Mutating a minibinder against a Chloroflexota helix-turn-helix transcriptional regulator

The binder covers a largely helical surface of this regulator, formed by the N-terminal helices, the loop between them and a helix end from much later in the chain. The 73-residue binder faces it mainly with its third helix, along with parts of its second helix and the connecting loop.

Target: MMTDYDDLTLYFKALAHPARLQILDMLRRGEVCVCHIETALRKRQPYVSQQLMLLREAGLVESRKEGLQVYYRLADTRIADILEATCGSLSHSEHKPLKDCPCPVCTAESVSA

Starting binder: SNKKVKKAKKKLRKFAKKLSKKKSKSKRRIIARTARRADRALDLLAKIIDDNEEELLKYFLTFLMTVIKLMAN

Structure prediction before any mutation:
């Protein structure tokens, strides 16, 4: 219990940023590629990569490479519970295709109709 | 730390009211509910920390305010 405060401080330090919370909220719905994150946040690649690195170092996300794409997912199940308790809703159970996103997930969604 | 938590709660309430000024009725309702949950979360944190945990309180408050901002979107 007493040793948890330093860990909790680092945990909430990683959560206490708008772009990082938006990434985490996005990942509640499932795994996404980096290009999806860049498009959704409307931020350039170096900025997004820095935020993802901070989240990974905090143990909040993990990545995998598949072909030319890097995909991210939640690594810490507690964050989903914390976001649900504060946001109150998981209204989207799947990723929505982004209009200008070239990633395979968004492309596959647009042709399935 | 009663006094630092009181200051954090005041900042939270002020932030939520500022966010609500330009929002629809349904968005204002969501902001108010989320702010009440955040206020209670600050009360719970206050029961387990002391004045030495200023950074934890700082980042926890910033996290709560960020959640409210996202819910207002």
């Amino acid at each position: 219990m007493m040793t948890d405060y330093d860990d909790l401080t680092l945990y909430f330090k990683a959560l206490a940023h708008p772009a990082r919370l938006q990434i985490l909220d996005m990942l509640r719905r499932g795994e996404v590629c980096v290009c999806h994150i860049e498009t959704a946040l409307r931020k350039r690649q170096p900025y997004v990569s820095q935020q993802l690195m901070l989240l990974r170092e905090a143990g909040l996300v993990e990545s995998r490479k598949e072909g030319l794409q890097v995909y991210y997912r939640l690594a810490d199940t507690r964050i989903a519970d914390i976001l649900e308790a504060t946001c109150g809703s998981l209204s989207h159970s799947e990723h929505k295709p982004l209009k200008d996103c070239p990633c395979p997930v968004c492309t596959a969604e647009s042709v399935s109709a | 730390s009663n006094k630092k938590v009181k200051k954090a709660k005041k900042k939270l309430r002020k932030f939520a009211k500022k966010l609500s000024k330009k929002k629809s009725k349904s968005k204002r309702r969501i902001i108010a509910r989320t702010a009440r949950r955040a206020d209670r979360a600050l009360d719970l944190l206050a029961k387990i920390i002391d004045d030495n945990e200023e950074e934890l309180l700082k980042y926890f408050l910033t996290f709560l305010m960020t959640v409210i901002k996202l819910m207002a979107n």

Every structure and binding effect described here is predicted by computation, not measured. Each mutant is compared with the parent, the best design so far. Mutations are always in the binder, and the residues they contact belong to the target.

1. Ile48Leu + Glu53Arg + Tyr59Met. The Ile48 backbone hydrogen-bonds to target Tyr5, Glu53 rests against the same residue, and Tyr59 lies across Thr9, Phe12 and Lys13. The mutant scores far below the parent and has no reliable pose. Losing the broad ring at 59 is a plausible cause, though the other mutations may contribute.

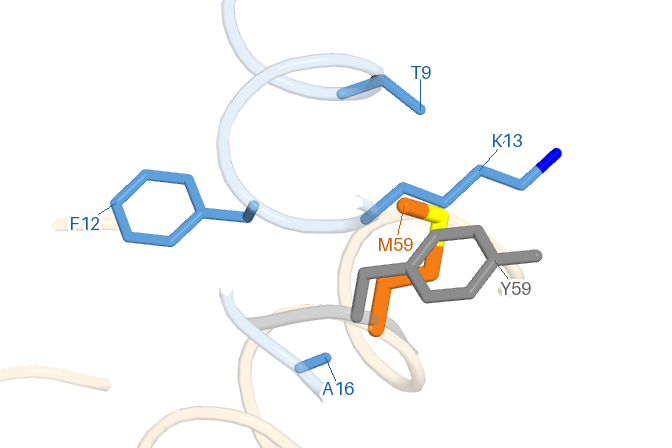
Tyr59Met overlaid on the parent's pose near Thr9, Phe12, Lys13 and Ala16, with the old side chain gray, the new one orange and target residues blue. Only one of the repeated predictions is pictured each time, with dashes for its possible hydrogen bonds; the text follows the consensus of the predictions, so the two can differ.

2. Arg37Trp + Val67Asn. Arg37 hydrogen-bonds to the backbone of target Ala85, and Val67 sits against Thr86. Predicted binding is much weaker, and the binder's placement becomes uncertain. Tryptophan probably cannot reproduce arginine's bond to this helix end, and asparagine may fit poorly where a compact, branched side chain sat.

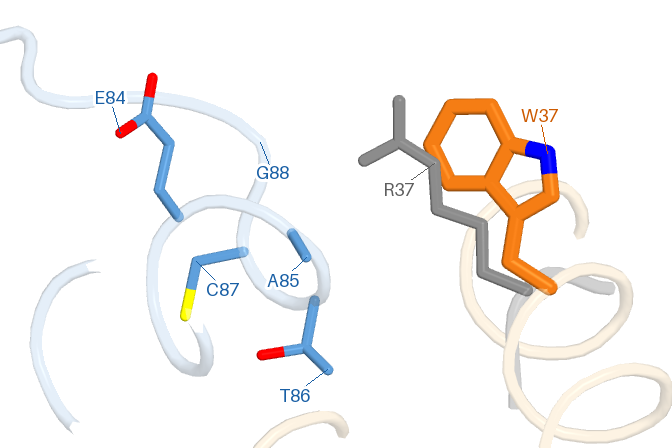
Arg37Trp superimposed on the parent's pose, beside target residues Glu84 through Gly88.

3. Leu45Phe. Leu45, in the second helix, makes no consistent contact with the target. The mutant comes out far behind in the prediction, without a dependable pose. The contacts do not explain this, and the result may be particular to this parent.

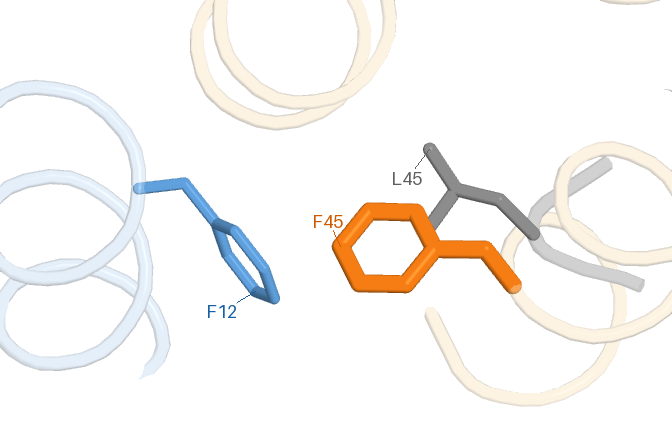
Leu45Phe with target Phe12.

4. Ile49Met + Phe60Tyr. Ile49 only grazes target Tyr5, while Phe60 leans on Phe12. The mutant scores about level with the parent and is not kept. Methionine is just as marginal, and tyrosine still meets Phe12, suggesting that the ring does the work and the added hydroxyl matters little.

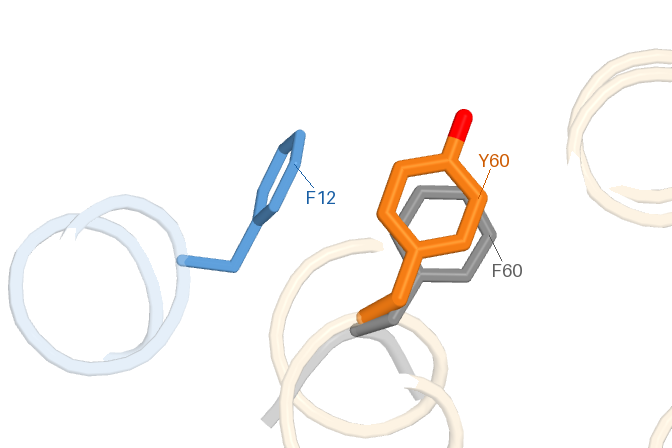
Phe60Tyr next to target Phe12.

5. Ile48Val + Leu56Glu + Leu70Lys. Ile48 makes its backbone bond to target Tyr5, Leu56 nestles among Tyr5, Leu8 and Thr9, and Leu70 covers Leu21 and Gln22. By the score, the mutant is far inferior, and no convincing complex emerges. The likely cost is placing charges against nonpolar patches at both ends of the third helix.

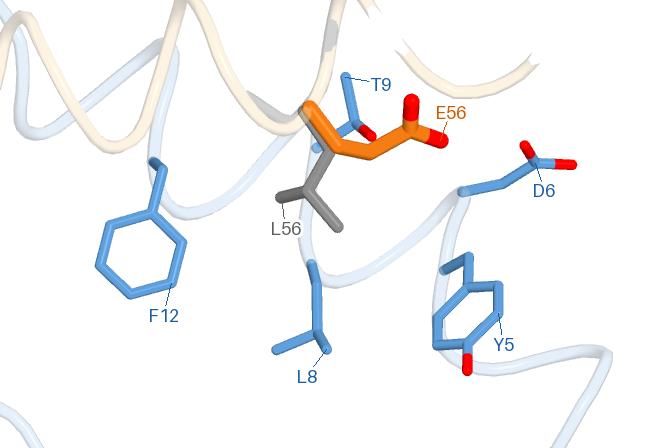
Leu56Glu placed on the parent's pose, near target Tyr5, Leu8, Thr9 and Phe12.

6. Glu53Arg + Phe60Asp + Phe63Ile + Thr66Val. Glu53 touches target Tyr5, Phe60 touches Phe12, and Thr66 meets Pro18 and Leu21. Phe63 occupies a hydrophobic hollow lined by Phe12, Leu15, Ala16, Leu21 and Ile82. The prediction puts this mutant far behind, with its pose unresolved. Removing both rings around Phe12, one in exchange for a charge, probably undermines the center of the interface.

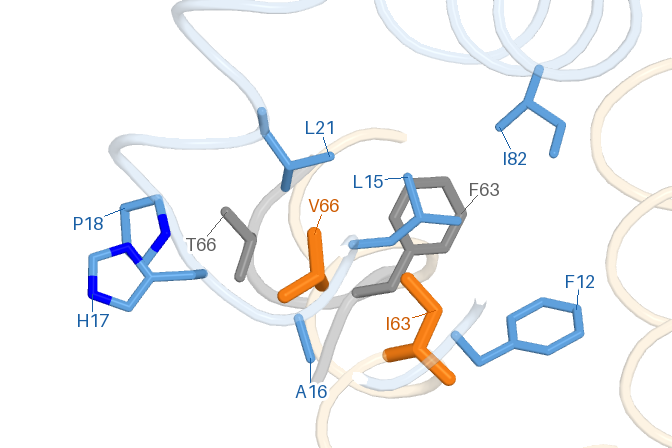
Phe63Ile and Thr66Val among target Phe12, Leu15, Ala16, Pro18, Leu21 and Ile82.

7. Ile48Val + Glu53Phe + Val67Thr + Met71Arg. Ile48 and Glu53 both engage target Tyr5, Val67 contacts Thr86, and Met71 contacts Cys87. Predicted binding is essentially unchanged, so the parent stays. Val48 loses the hydrogen bond and only brushes Tyr5, while Phe53 lies against it. Thr67, shaped much like valine, reaches Leu21, Thr86 and Cys87, and Arg71 adds a bond to the Cys87 backbone. These positions seem fairly tolerant, although gains and losses could be cancelling.

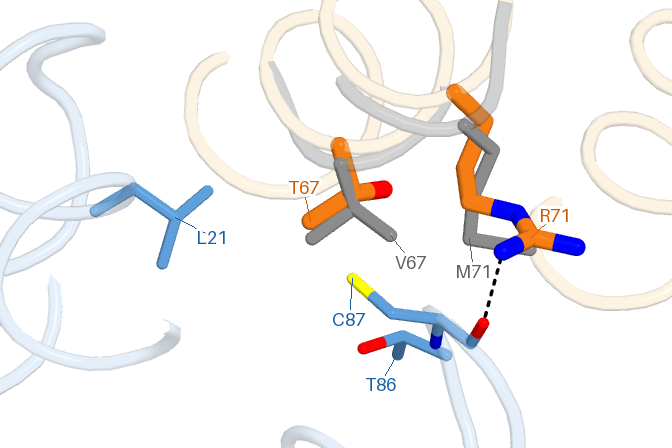
Val67Thr and Met71Arg with target Leu21, Thr86 and Cys87.

8. Arg37Pro + Glu55Arg + Leu56Pro. Arg37 bonds to the target's Ala85 backbone, Glu55 touches Thr9, and Leu56 contacts Tyr5, Leu8 and Thr9. This mutant scores well below the parent and finds no settled position. Proline lacks the amide hydrogen that a helix uses, so both helices may be distorted as well as losing contact side chains.

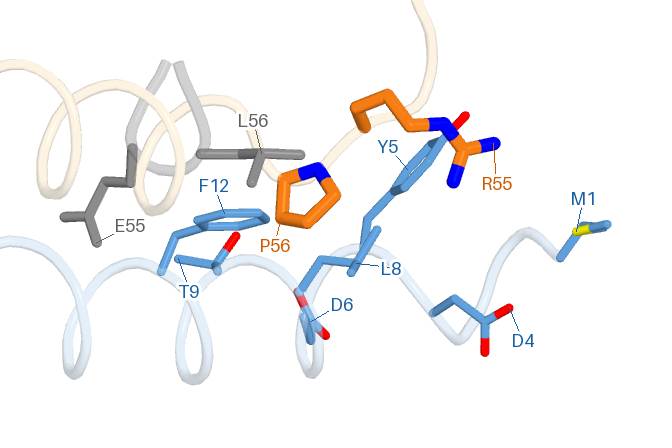
Leu56Pro and Glu55Arg overlaid on the parent's pose, near target Tyr5, Leu8 and Thr9.

9. Glu53Ile + Tyr59Lys + Thr62Leu + Met71Phe. Glu53 meets target Tyr5, Tyr59 spans Thr9, Phe12 and Lys13, Thr62 touches Ala16, and Met71 touches Cys87. Modelled binding is far weaker, with no trustworthy pose. Lysine at 59 removes a ring and brings a positive charge near Lys13, making it a reasonable suspect among the four mutations.

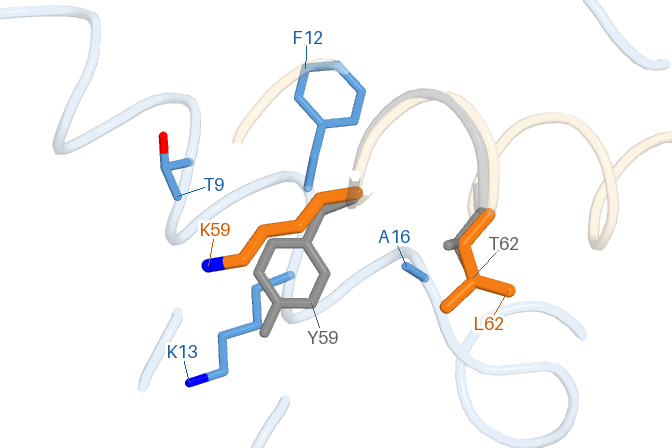
Tyr59Lys and Thr62Leu set on the parent's pose, beside target Thr9, Phe12, Lys13 and Ala16.

10. Glu55Asp + Leu56Tyr + Phe63Val + Met71Arg. Glu55 contacts target Thr9, Leu56 sits by Tyr5, Leu8 and Thr9, Phe63 fills the hollow, and Met71 meets Cys87. The mutant is markedly inferior by the score, and its placement is unreliable. Since Met71Arg is tolerated in mutant 7, suspicion falls elsewhere: valine probably underfills the hollow, and tyrosine may be too bulky at 56.

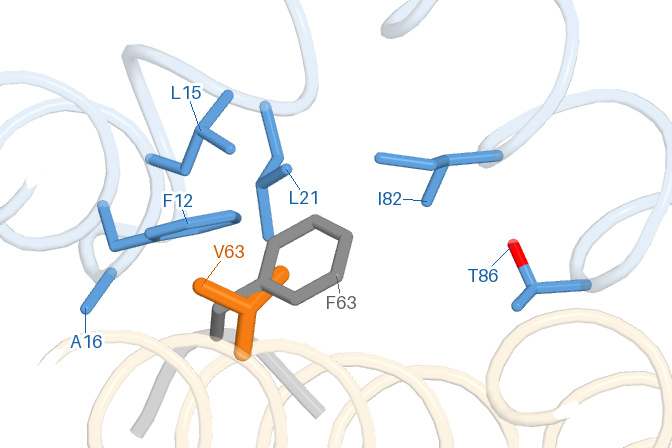
Phe63Val with target Phe12, Leu15, Ala16, Leu21, Ile82 and Thr86.

11. Asn2Lys + Ala38Leu + Glu53Gln + Leu70Phe. Asn2 and Ala38 have no stable target contacts, Glu53 rests on Tyr5, and Leu70 on Leu21 and Gln22. The mutant comes out ahead in the prediction and becomes the parent. Lys2 remains off the interface and Gln53 keeps Tyr5, while Leu38 reaches Thr86 and Phe70 extends to Asp25 and Cys87. Arg37 gains a bond to the Thr86 backbone, though Phe63 loses touch with Leu21. Fuller coverage around Thr86 may explain the gain, but no mutation is isolated.

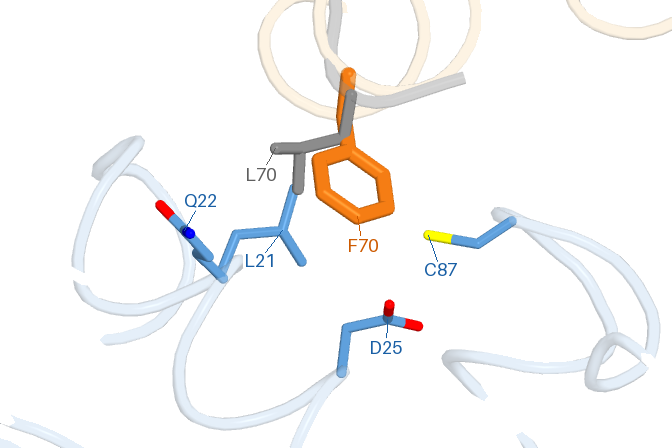
Leu70Phe near target Leu21, Gln22, Asp25 and Cys87.

12. Tyr59Asp + Phe60Ser. Both original rings contact target Phe12, and Tyr59 also covers Thr9 and Lys13. Predicted binding weakens sharply, and no credible pose remains. Small polar side chains presumably leave Phe12 uncovered, a loss that any attraction between aspartate and Lys13 does not offset.

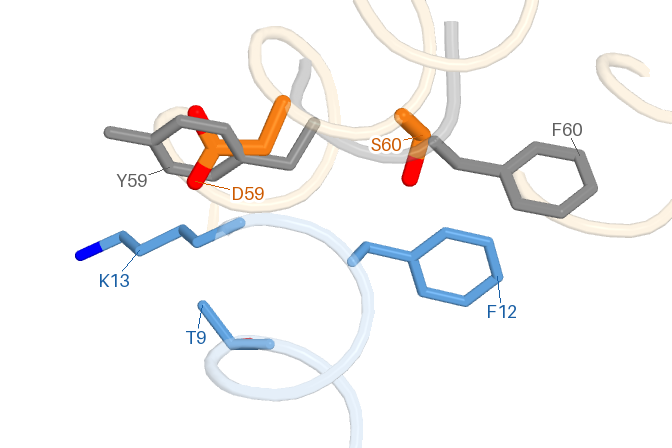
Tyr59Asp and Phe60Ser beside target Thr9, Phe12 and Lys13.

13. Leu45Phe + Thr62Glu + Thr66Ala. Leu45 has no lasting target contact, Thr62 touches Ala16, and Thr66 lies against His17, Pro18 and Leu21. The mutant scores above the parent, and all three mutations carry forward. Phe45 now meets Phe12, Glu62 only skims Ala16, and Ala66 fits against Ala16, His17 and Pro18. The backbone bond to Tyr5 passes from Ile48 to Asp50, and both Ile49 and Asp50 press on that ring. Leu45Phe fares badly alone in mutant 3, so its effect appears to depend on context. Perhaps the smaller Ala66 lets the binder settle in a way that suits it.

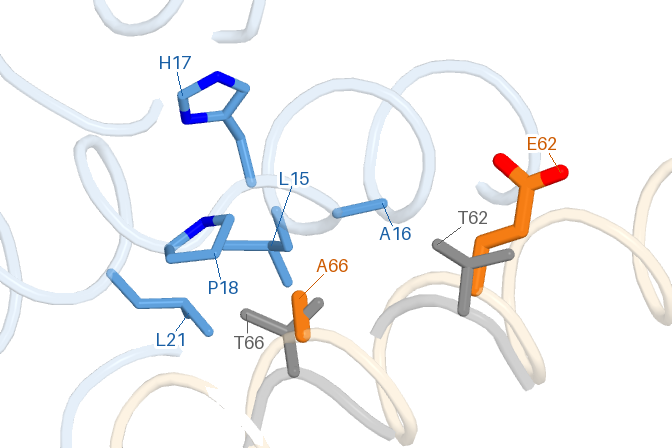
Thr66Ala and Thr62Glu with target Leu15, Ala16, His17, Pro18 and Leu21.

14. Arg37Glu + Glu55Thr + Glu62His + Phe63Ser. Arg37 bonds to the target backbone at Ala85 and Thr86, Glu55 touches Thr9, and Glu62 grazes Ala16. Phe63 fills the hollow, contacting Leu21 again as well as Thr86. The mutant falls far behind in the prediction and lacks a well-defined pose. Glutamate cannot donate hydrogen bonds to backbone carbonyls, and serine would leave the hollow nearly empty. Either could account for the loss.

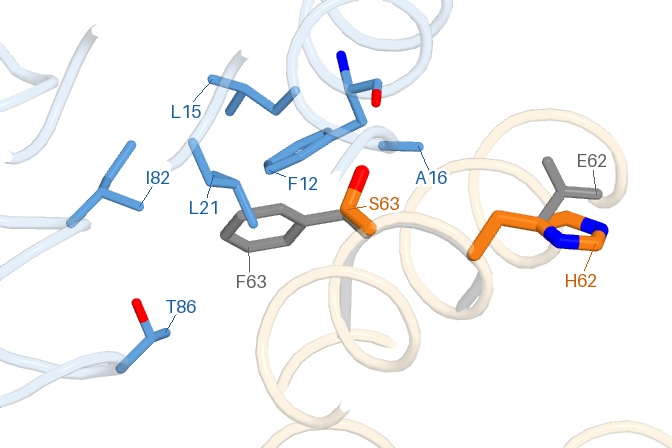
Phe63Ser superimposed on the parent's pose, among target Phe12, Leu15, Ala16, Leu21, Ile82 and Thr86.

15. Lys69Ile. In the parent, Lys69 lies against target Pro18. Predicted binding is stronger, and the mutation is kept. Ile69 has the same partner, so the benefit probably comes from matching proline's nonpolar ring with a compact hydrophobic side chain instead of a flexible, charged one.

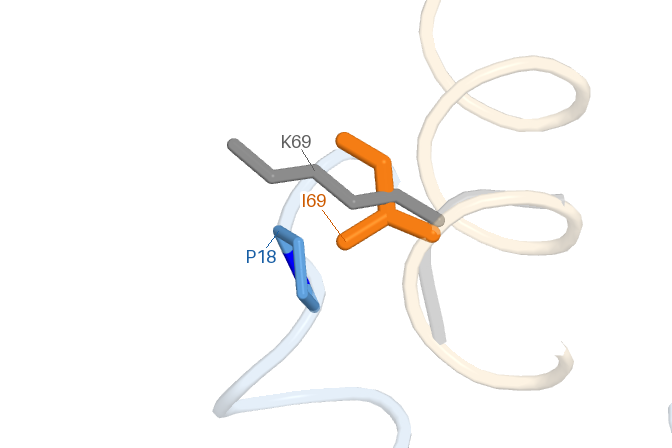
Lys69Ile next to target Pro18.

16. Tyr59Trp + Phe70Leu. Tyr59 covers target Thr9, Phe12 and Lys13, while Phe70 contacts Leu21, Gln22, Asp25 and Cys87. The mutant is superior by the score and replaces the parent. Trp59 trades Thr9 for Ala16, and the restored Leu70 keeps its partners except Cys87. The larger indole may cover the central patch better, though the two effects cannot be separated. Phenylalanine at 70 appears dispensable.

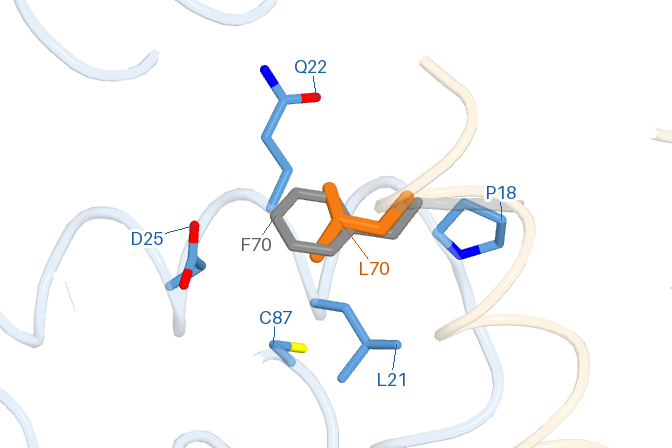
Phe70Leu with target Pro18, Leu21, Gln22, Asp25 and Cys87.

Mutant 16 is the best design overall, scoring far above the start with a confidently predicted interface. It carries Asn2Lys + Ala38Leu + Leu45Phe + Glu53Gln + Tyr59Trp + Thr62Glu + Thr66Ala + Lys69Ile.

Final binder: SKKKVKKAKKKLRKFAKKLSKKKSKSKRRIIARTARRLDRALDLFAKIIDDNQEELLKWFLEFLMAVIILMAN

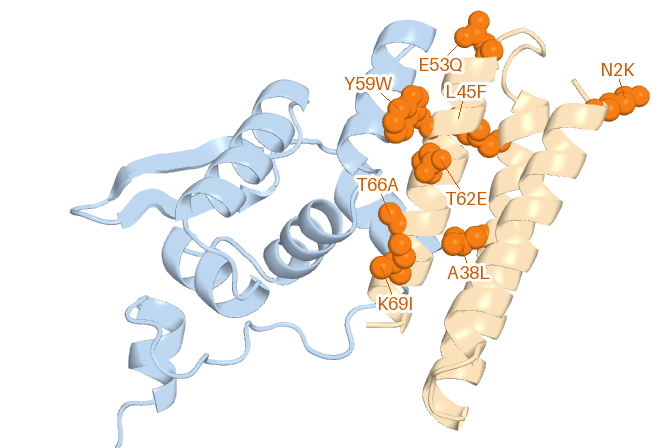
The final complex, with the target pale blue, the binder pale orange and side chains that differ from the start as orange spheres.

The predictions favor an aromatic cluster around target Phe12: tryptophan or tyrosine at binder position 59, phenylalanine or tyrosine at 60, and Phe63 in the neighboring hollow. Phe45 can join them, but only fares well in the later context. On one side, Leu56 and the adjoining loop cover target Tyr5. On the other, the favored arrangement is a small Ala66 and a hydrophobic Ile69 at target Pro18, with leucine or phenylalanine at 70 over Leu21. At the target's Ala85 to Cys87 helix end, the best design uses Arg37 as a hydrogen-bond donor, supported by Leu38 and a small branched residue at 67. Binder positions 48, 53 and 71 accept some variation.

The predictions argue against removing the rings at 59, 60 or 63, putting charges at 56 or 70, replacing Arg37, and introducing proline into the helices. Because these changes come in combination with others, the warnings are inferences, firmest where different mutants repeat the pattern.